The target is an unannotated protein from Actinomycetes.

Target sequence: MAHHEVDIKNWRGNIGRAGFHPDERAYLDELIDQLGWVDLGRSLAGEGPGPYTWWSYRGQAFDNDAGWRIDYQIATPELADLARSATVHRSPSYGERWSDHAPLSVEFDLQ

Starting minibinder sequence: HDRRAFRSMISALRELSELGPLILVSVTFSPRGGRVLLSIRITIIDPDSGRIIDQFEDSVFLGVSDEAEDALFSSHASRLRAVRRRLQ

The predicted pose of the binder on its target:
């Protein structure tokens, strides 16, 4: 489920659809708000669109980067302070996709 | 739908984090036709060694059964509280 409008490229046309339904967003919103922990994908990527982790197999969604950020890594503040990078491993082309999701990888500077 | 089980999982996460372990909650929403599969993985890390103390994951389709959703949250809460007891 996409958390914010910047997490879906075409958010206005997707209100109420699976993956952007208010009930689905409510779980994520409550988790983040009540924990007060860090959404690493957003924190490391800044305020821009995405980074998207899912593209429909249908149409030109992947090639047009009409994606959704629906894979989240939420970390305690101390763990977030150890995070050095977050990377979405987007396939180079549609034909090389092995999933409709791209893995989200976070590097931590642990002992 | 009453969110008591979900909030119990949140409380268990907060209670465990207060003992010092680093915690990562990985949440995935996977569209499956007209439904969404919610997956939650919890990873608990020893801050001194950087090693994983425990890691567990479960999934549930949203909007199908309130009881099934609550079972996922309650199971995670119970596992978190068991880890907390082990560390005390």
């Amino acid at each position: 489920m996409a958390h914010h409008e910047v997490d879906i490229k075409n958010w206005r046309g997707n209100i109420g659809r699976a993956g952007f339904h208010p009930d689905e967003r409510a779980y994520l919103d409550e988790l983040i708000d009540q924990l007060g922990w860090v959404d690493l994908g957003r924190s490391l990527a800044g305020e821009g669109p995405g980074p998207y982790t899912w593209w429909s197999y249908r149409g030109q969604a992947f090639d047009n980067d009409a994606g959704w950020r629906i894979d989240y890594q939420i970390a305690t503040p101390e763990l977030a302070d150890l995070a050095r990078s977050a990377t979405v491993h987007r396939s180079p082309s549609y034909g090389e996709r092995w999933s409709d999701h791209a893995p989200l990888s976070v590097e931590f500077d642990l002992q | 739908h009453d969110r008591r089980a979900f909030r119990s999982m949140i409380s268990a996460l907060r209670e465990l984090s207060e003992l010092g372990p680093l915690i990562l909650v990985s949440v995935t929403f996977s569209p499956r036709g007209g439904r969404v599969l919610l997956s939650i993985r919890i990873t608990i890390i020893d801050p001194d060694s950087g090693r994983i103390i425990d890691q567990f994951e479960d999934s549930v389709f949203l909007g199908v059964s309130d009881e099934a959703e609550d079972a996922l949250f309650s199971s995670h809460a119970s596992r978190l509280r068991a880890v907390r007891r082990r560390l005390q």

All structures and outcomes here are computed rather than measured, with each effect judged by comparing predicted interfaces.

## Mutant 1

Problem: What does Ile44Val, in the binder's second strand, do to the starting design, our first baseline?

Solution: Predicted binding is essentially unchanged, so the baseline stays. Neither side chain touches the target consistently, and both are β-branched residues that suit a strand.

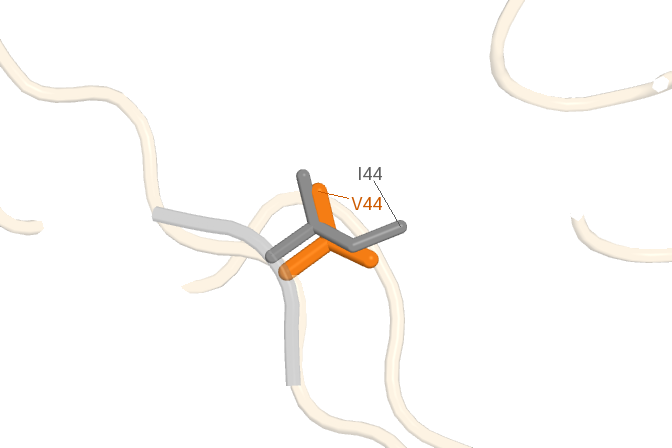
Ile44Val, with the old side chain gray and the new one orange; target residues, blue in close-ups, are too distant to appear here. Dashes in these pictures mark polar contacts in a single prediction; the text counts only contacts that most of the models share.

## Mutant 2

Problem: How does Thr28Asn fare in the binder's first strand?

Solution: It scores level with the baseline and is set aside. Asn28 keeps threonine's hydrogen bond to target Asp71 and adds one to target His101, while binder Leu24 loses contact with target Phe108. An extra hydrogen bond need not bring a net gain.

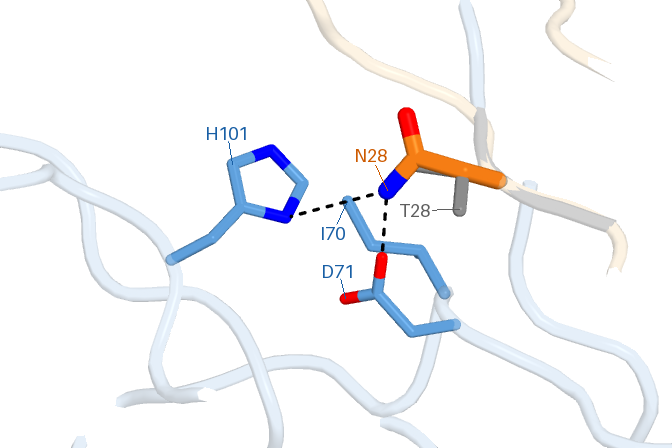
Thr28Asn beside target Ile70, Asp71 and His101.

## Mutant 3

Problem: What follows from Val36Pro in a binder loop?

Solution: It is predicted to boost binding and becomes the baseline. Valine lies against target Ala18 and Glu24, whereas proline only grazes Ala18. Nearby, binder Phe29 trades target Leu28 and Tyr72 for Gly19 and Ile70, and binder Val27 settles against Tyr72. Proline restricts the backbone, so the benefit may come from how the loop positions the first strand.

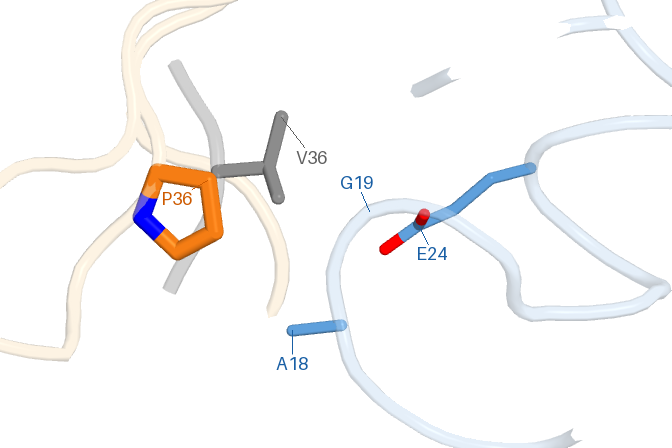
Val36Pro beside target Ala18, Gly19 and Glu24.

## Mutant 4

Problem: What happens when Ile10Leu, in the binder's first helix, accompanies Glu69Leu in its second?

Solution: Predicted binding holds steady, and neither is kept. Like isoleucine, Leu10 meets target Glu30, Leu31 and Leu35. Leu69 cannot make glutamate's hydrogen bond to target Tyr27 and only brushes that residue.

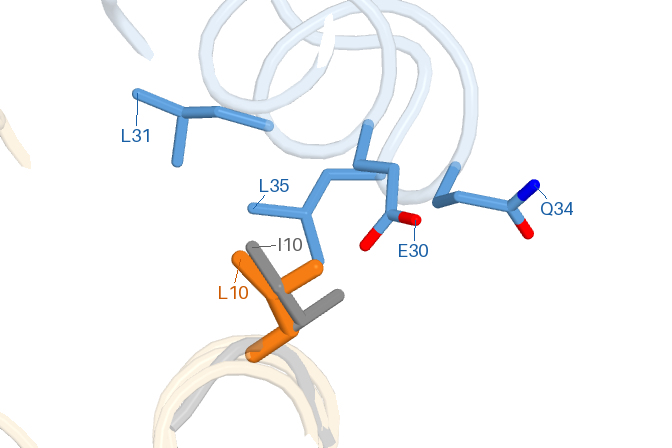
Ile10Leu among target Glu30, Leu31, Gln34 and Leu35.

## Mutant 5

Problem: Does Leu38Ile, in the binder's second strand, make a difference?

Solution: The mutant scores alongside the baseline and is dropped. Both isomers touch target Met1, a hydrophobic contact that seems indifferent to where the side chain branches.

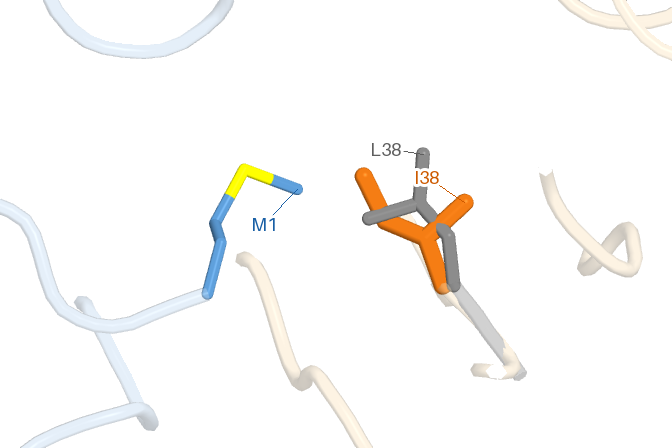
Leu38Ile next to target Met1.

## Mutant 6

Problem: What is the effect of Phe29Val in the binder's first strand?

Solution: Predicted binding is weaker, so Phe29 stays. Its ring reaches target Met1, Gly19 and Ile70, while valine's side chain reaches only Met1. The backbone hydrogen bond to Ile70 survives, but binder Val27 loses its packing against target Tyr72. Strand pairing apparently needs the support of a side chain that fills this space.

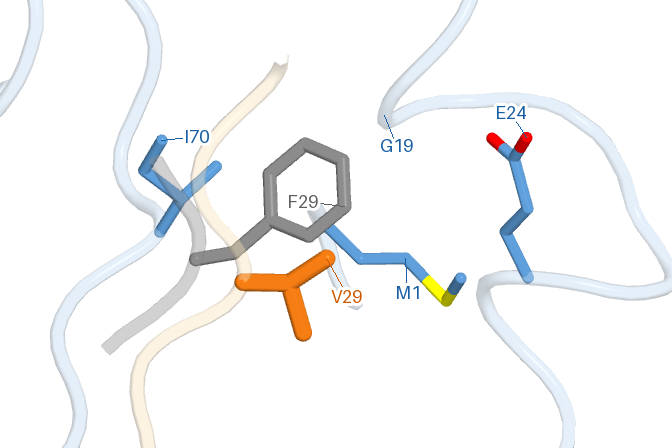
Phe29Val among target Met1, Gly19, Glu24 and Ile70.

## Mutant 7

Problem: How does the binder respond to Phe29Met together with Phe73Tyr in its second helix?

Solution: The pair is predicted to destabilize the complex and is discarded. Met29 keeps target Met1 and Gly19 and adds Glu24, but holds Ile70 only through the backbone. Tyr73 loses phenylalanine's contact with target Tyr27, and the salt bridge from binder Arg7 to target Glu30 disappears. The lost Ile70 packing echoes Phe29Val, although neither substitution can be blamed alone.

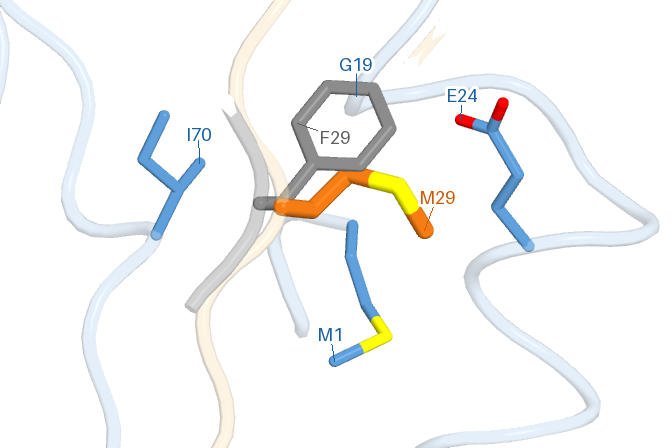
Phe29Met among target Met1, Gly19, Glu24 and Ile70.

## Mutant 8

Problem: What does the binder's Glu69Leu do by itself?

Solution: It leaves predicted binding about the same, and Glu69 remains. Hydrophobic contact with target Tyr27 replaces a hydrogen bond to it. Tyrosine offers both a ring and a hydroxyl, which may explain why either partner serves.

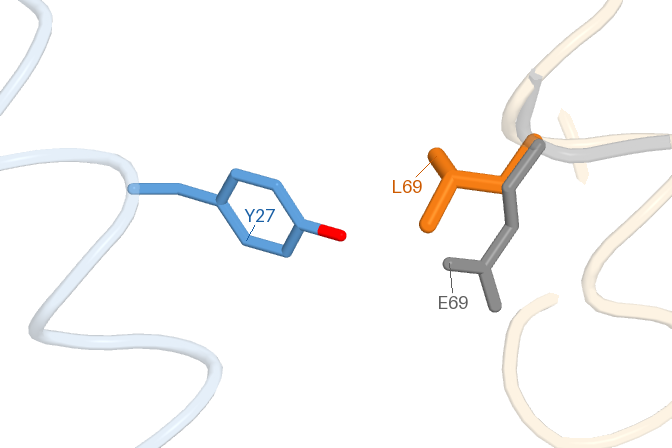
Glu69Leu next to target Tyr27.

## Mutant 9

Problem: What comes of pairing Leu24Met and Ile45Arg, in the binder's first and second strands?

Solution: Together they tie with the baseline and are not adopted. Leu24 touches target Gln73, Ala75, Leu79 and Phe108, of which methionine retains only Gln73. Arg45 merely skims target Leu110, where isoleucine rests. Binder Pro31 gains target Trp68, but the contacts do not clearly explain why the losses cost so little.

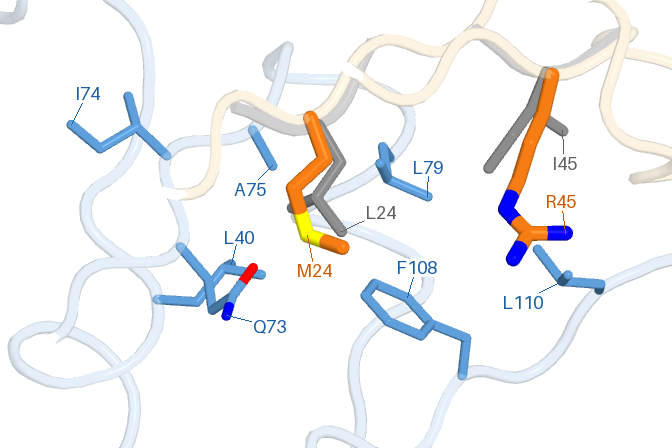
Leu24Met and Ile45Arg with target residues including Gln73, Ala75, Leu79, Phe108 and Leu110.

## Mutant 10

Problem: How does Arg84Tyr fare in the binder's second helix?

Solution: It scores below the baseline and is rejected. Neither residue has a lasting contact with the target, and the only change is that binder Pro36 now meets target Glu24. The contacts do not explain this result.

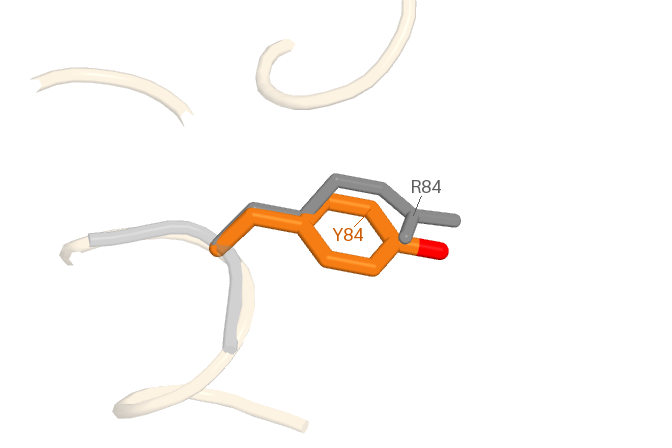
Arg84Tyr, with no target residue near enough to draw.

## Mutant 11

Problem: What does Leu22Phe do early in the binder's first strand?

Solution: Predicted binding is similar, so Leu22 stays. The ring keeps leucine's contacts with target Glu78 and Leu79 and extends to Leu82 and Leu110. Binder Ile45 loses Leu110, however, so the larger residue may partly be taking over a neighbour's role.

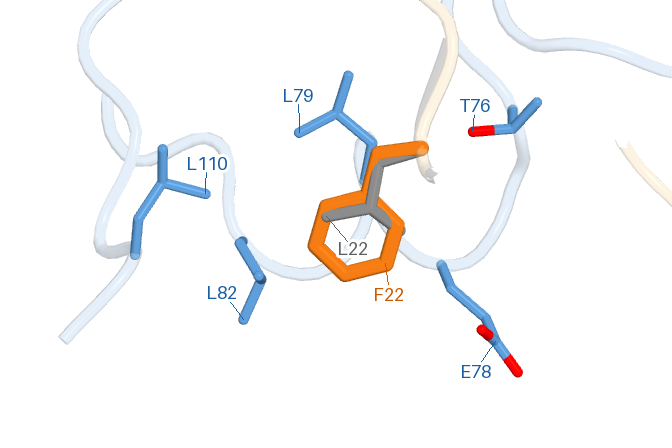
Leu22Phe beside target Thr76, Glu78, Leu79, Leu82 and Leu110.

## Mutant 12

Problem: And Leu24Phe, further along the same binder strand?

Solution: This substitution is predicted to diminish binding and is dropped. Phe24 keeps target Gln73, Leu79 and Phe108 and exchanges Ala75 for Leu40. Elsewhere, binder Phe29 loses its packing with target Gly19 and Ile70, and binder Ile45 leaves target Leu110. The rigid ring may be too bulky here, unsettling the rest of the strand.

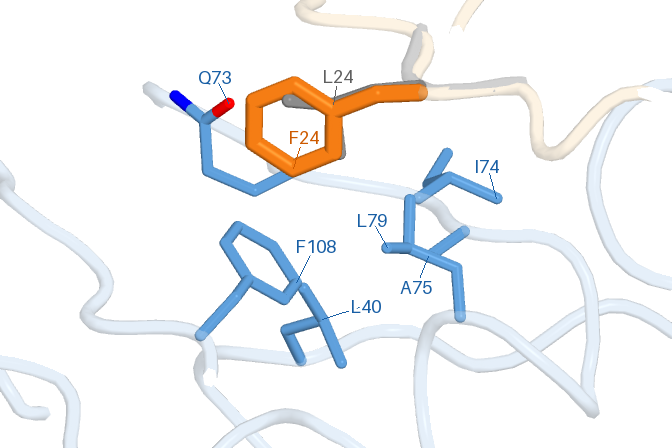
Leu24Phe with target residues including Leu40, Gln73, Ala75, Leu79 and Phe108.

## Mutant 13

Problem: What follows from Phe73Gln in the binder's second helix?

Solution: The complex is predicted to be about as stable, and the baseline stands. Glutamine makes only glancing contact with target Tyr27, which also loses its contacts with binder Arg3 and Glu69. Binder Leu38 and Ile40 now meet that tyrosine, perhaps compensating for the missing ring.

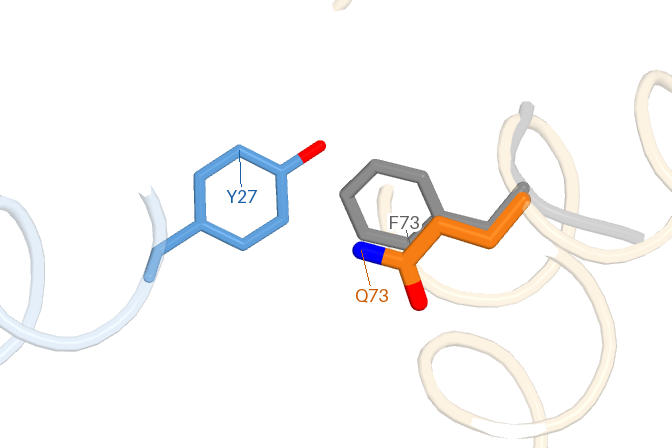
Phe73Gln next to target Tyr27.

## Mutant 14

Problem: Does Arg3Val, in the binder's N-terminal loop, matter?

Solution: It scores on a par with the baseline and is not kept. Valine gives up a salt bridge to target Glu30, a hydrogen bond to the backbone of target Asp23, and contact with Ala26 and Tyr27. Binder His1 picks up Tyr27. Interactions so near a chain end may be too mobile to contribute much.

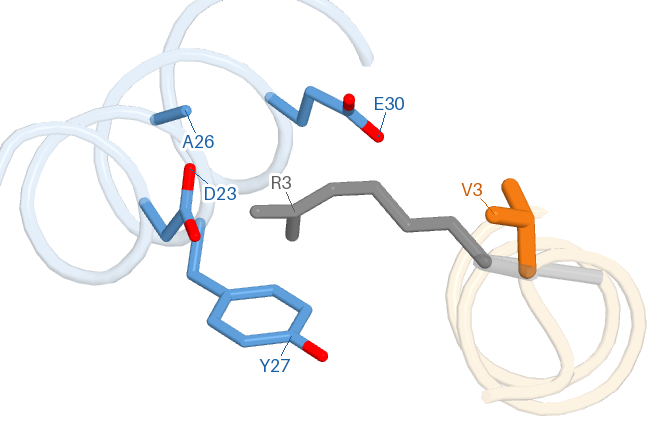
Arg3Val beside target Asp23, Ala26, Tyr27 and Glu30.

## Mutant 15

Problem: How does the binder respond to Phe73Met?

Solution: Predicted binding hardly moves, so Phe73 remains. Methionine touches target Tyr27 more lightly than phenylalanine does. As with glutamine, this suggests that ring-to-ring contact is dispensable here.

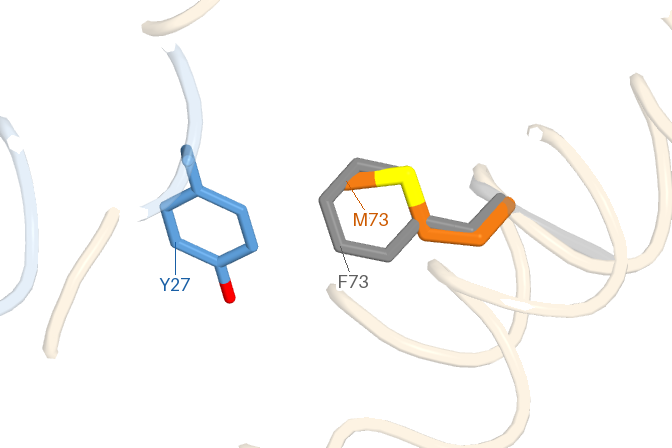
Phe73Met next to target Tyr27.

## Mutant 16

Problem: What happens with Val25Ile and Ser30Asp together in the binder's first strand?

Solution: Predicted binding is stronger, and both enter the baseline. Ile25 keeps valine's contact with target Trp37 and its backbone hydrogen bond to target Ile74. Asp30 gives up serine's hydrogen bond to target His101 and sits near target Asp100, normally an unfavorable meeting of like charges. Binder Pro31 gains target Trp68. Fuller hydrophobic packing may outweigh the repulsion, but neither substitution can be credited alone.

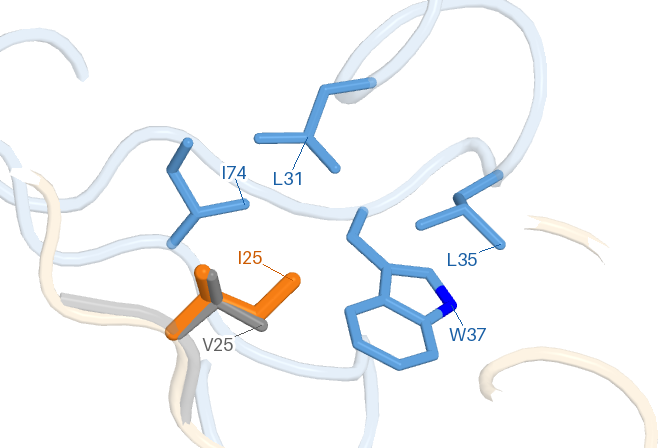
Val25Ile among target Leu31, Leu35, Trp37 and Ile74.

## Mutant 17

Problem: What is the effect of Leu24Ile in the binder's first strand?

Solution: It scores much like the new baseline, which keeps Leu24. Isoleucine loses target Ala75 but retains Gln73, Leu79 and Phe108. Given the earlier mutants, this site seems to accept roughly leucine-sized side chains more readily than an aromatic ring.

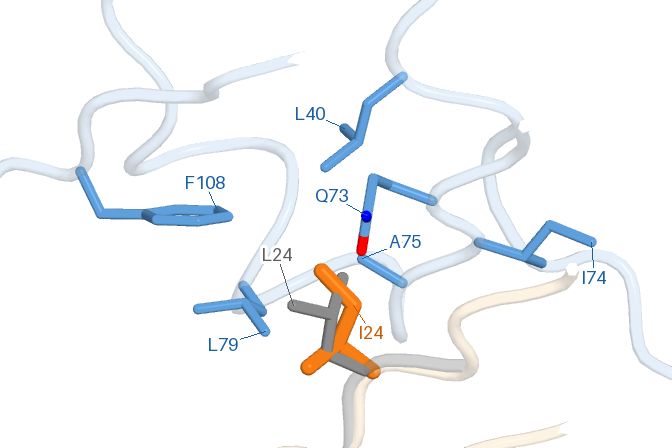
Leu24Ile with target residues including Gln73, Ala75, Leu79 and Phe108.

## Mutant 18

Problem: How does Phe6Leu fare in the binder's first helix?

Solution: No clear change in binding is predicted, and Phe6 stays. The smaller leucine still meets target Tyr27 and Glu30 but falls short of Leu31. Binder Arg3 loses its salt bridge to Glu30, again suggesting that this bridge matters little.

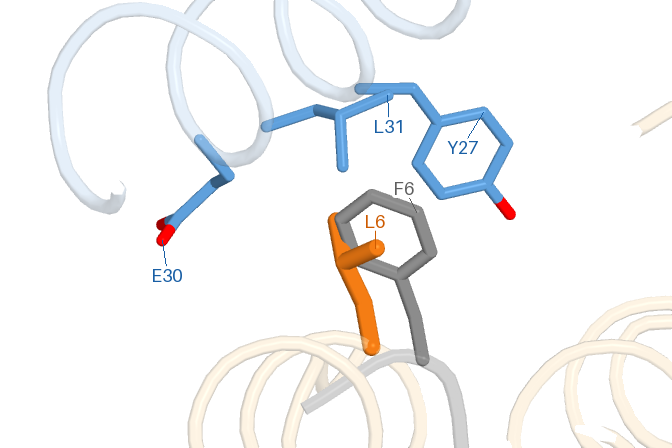
Phe6Leu beside target Tyr27, Glu30 and Leu31.

## Mutant 19

Problem: What does Gly63Tyr do in a binder loop?

Solution: It is predicted to stabilize the complex and is carried forward. Glycine makes no consistent contact, whereas tyrosine lies against target Ala18, His21 and Glu24 and hydrogen-bonds to Glu24. Elsewhere, binder Arg3 switches its salt bridge from target Glu30 to Asp23, and binder Thr28 loses its hydrogen bond to target Asp71. The gain probably comes from covering a partly polar patch that suits both ring and hydroxyl.

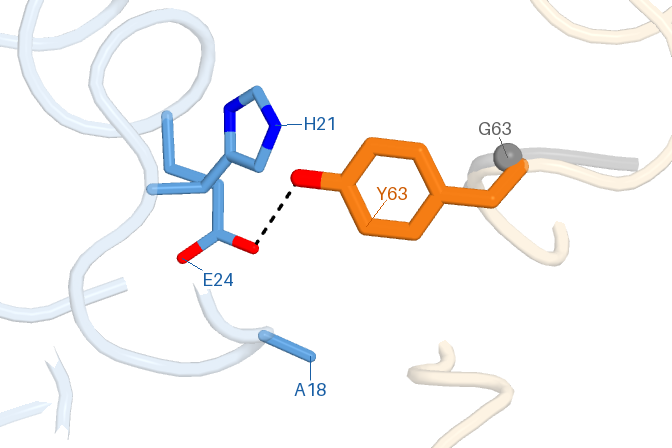
Gly63Tyr beside target Ala18, His21 and Glu24.

## What this target wants

The best design carries Val25Ile, Ser30Asp, Val36Pro and Gly63Tyr. It scores far above the start, and its interface is predicted with confidence.

Final sequence: HDRRAFRSMISALRELSELGPLILISVTFDPRGGRPLLSIRITIIDPDSGRIIDQFEDSVFLYVSDEAEDALFSSHASRLRAVRRRLQ

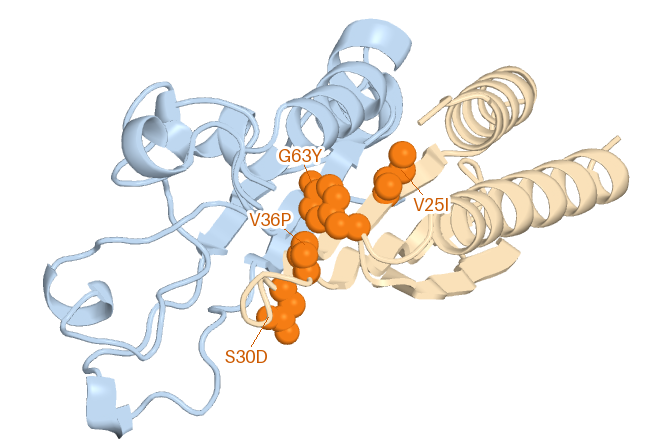
The final complex, with the target pale blue, the binder pale orange and side chains that differ from the start as orange spheres.

The predictions favor a binder whose first strand pairs, through the backbone of residues 23, 25, 27 and 29, with target Thr76, Ile74, Tyr72 and Ile70. Alongside it, hydrophobic binder residues 6, 10 and 13 cover target Tyr27, Leu31, Leu35 and Trp37.

On the binder, they favor phenylalanine at 29 to reach target Ile70, a medium-sized hydrophobic residue at 24, proline at 36, and tyrosine at 63 to engage target Ala18, His21 and Glu24. Ile25 and Asp30 are supported only as a pair. Binder positions 3, 22, 28, 38, 44 and 69 tolerate the alternatives tried, and 73 accepts glutamine or methionine.

The predictions argue against valine at 29, phenylalanine at 24, Met29 combined with Tyr73 and, for reasons the contacts do not reveal, tyrosine at 84.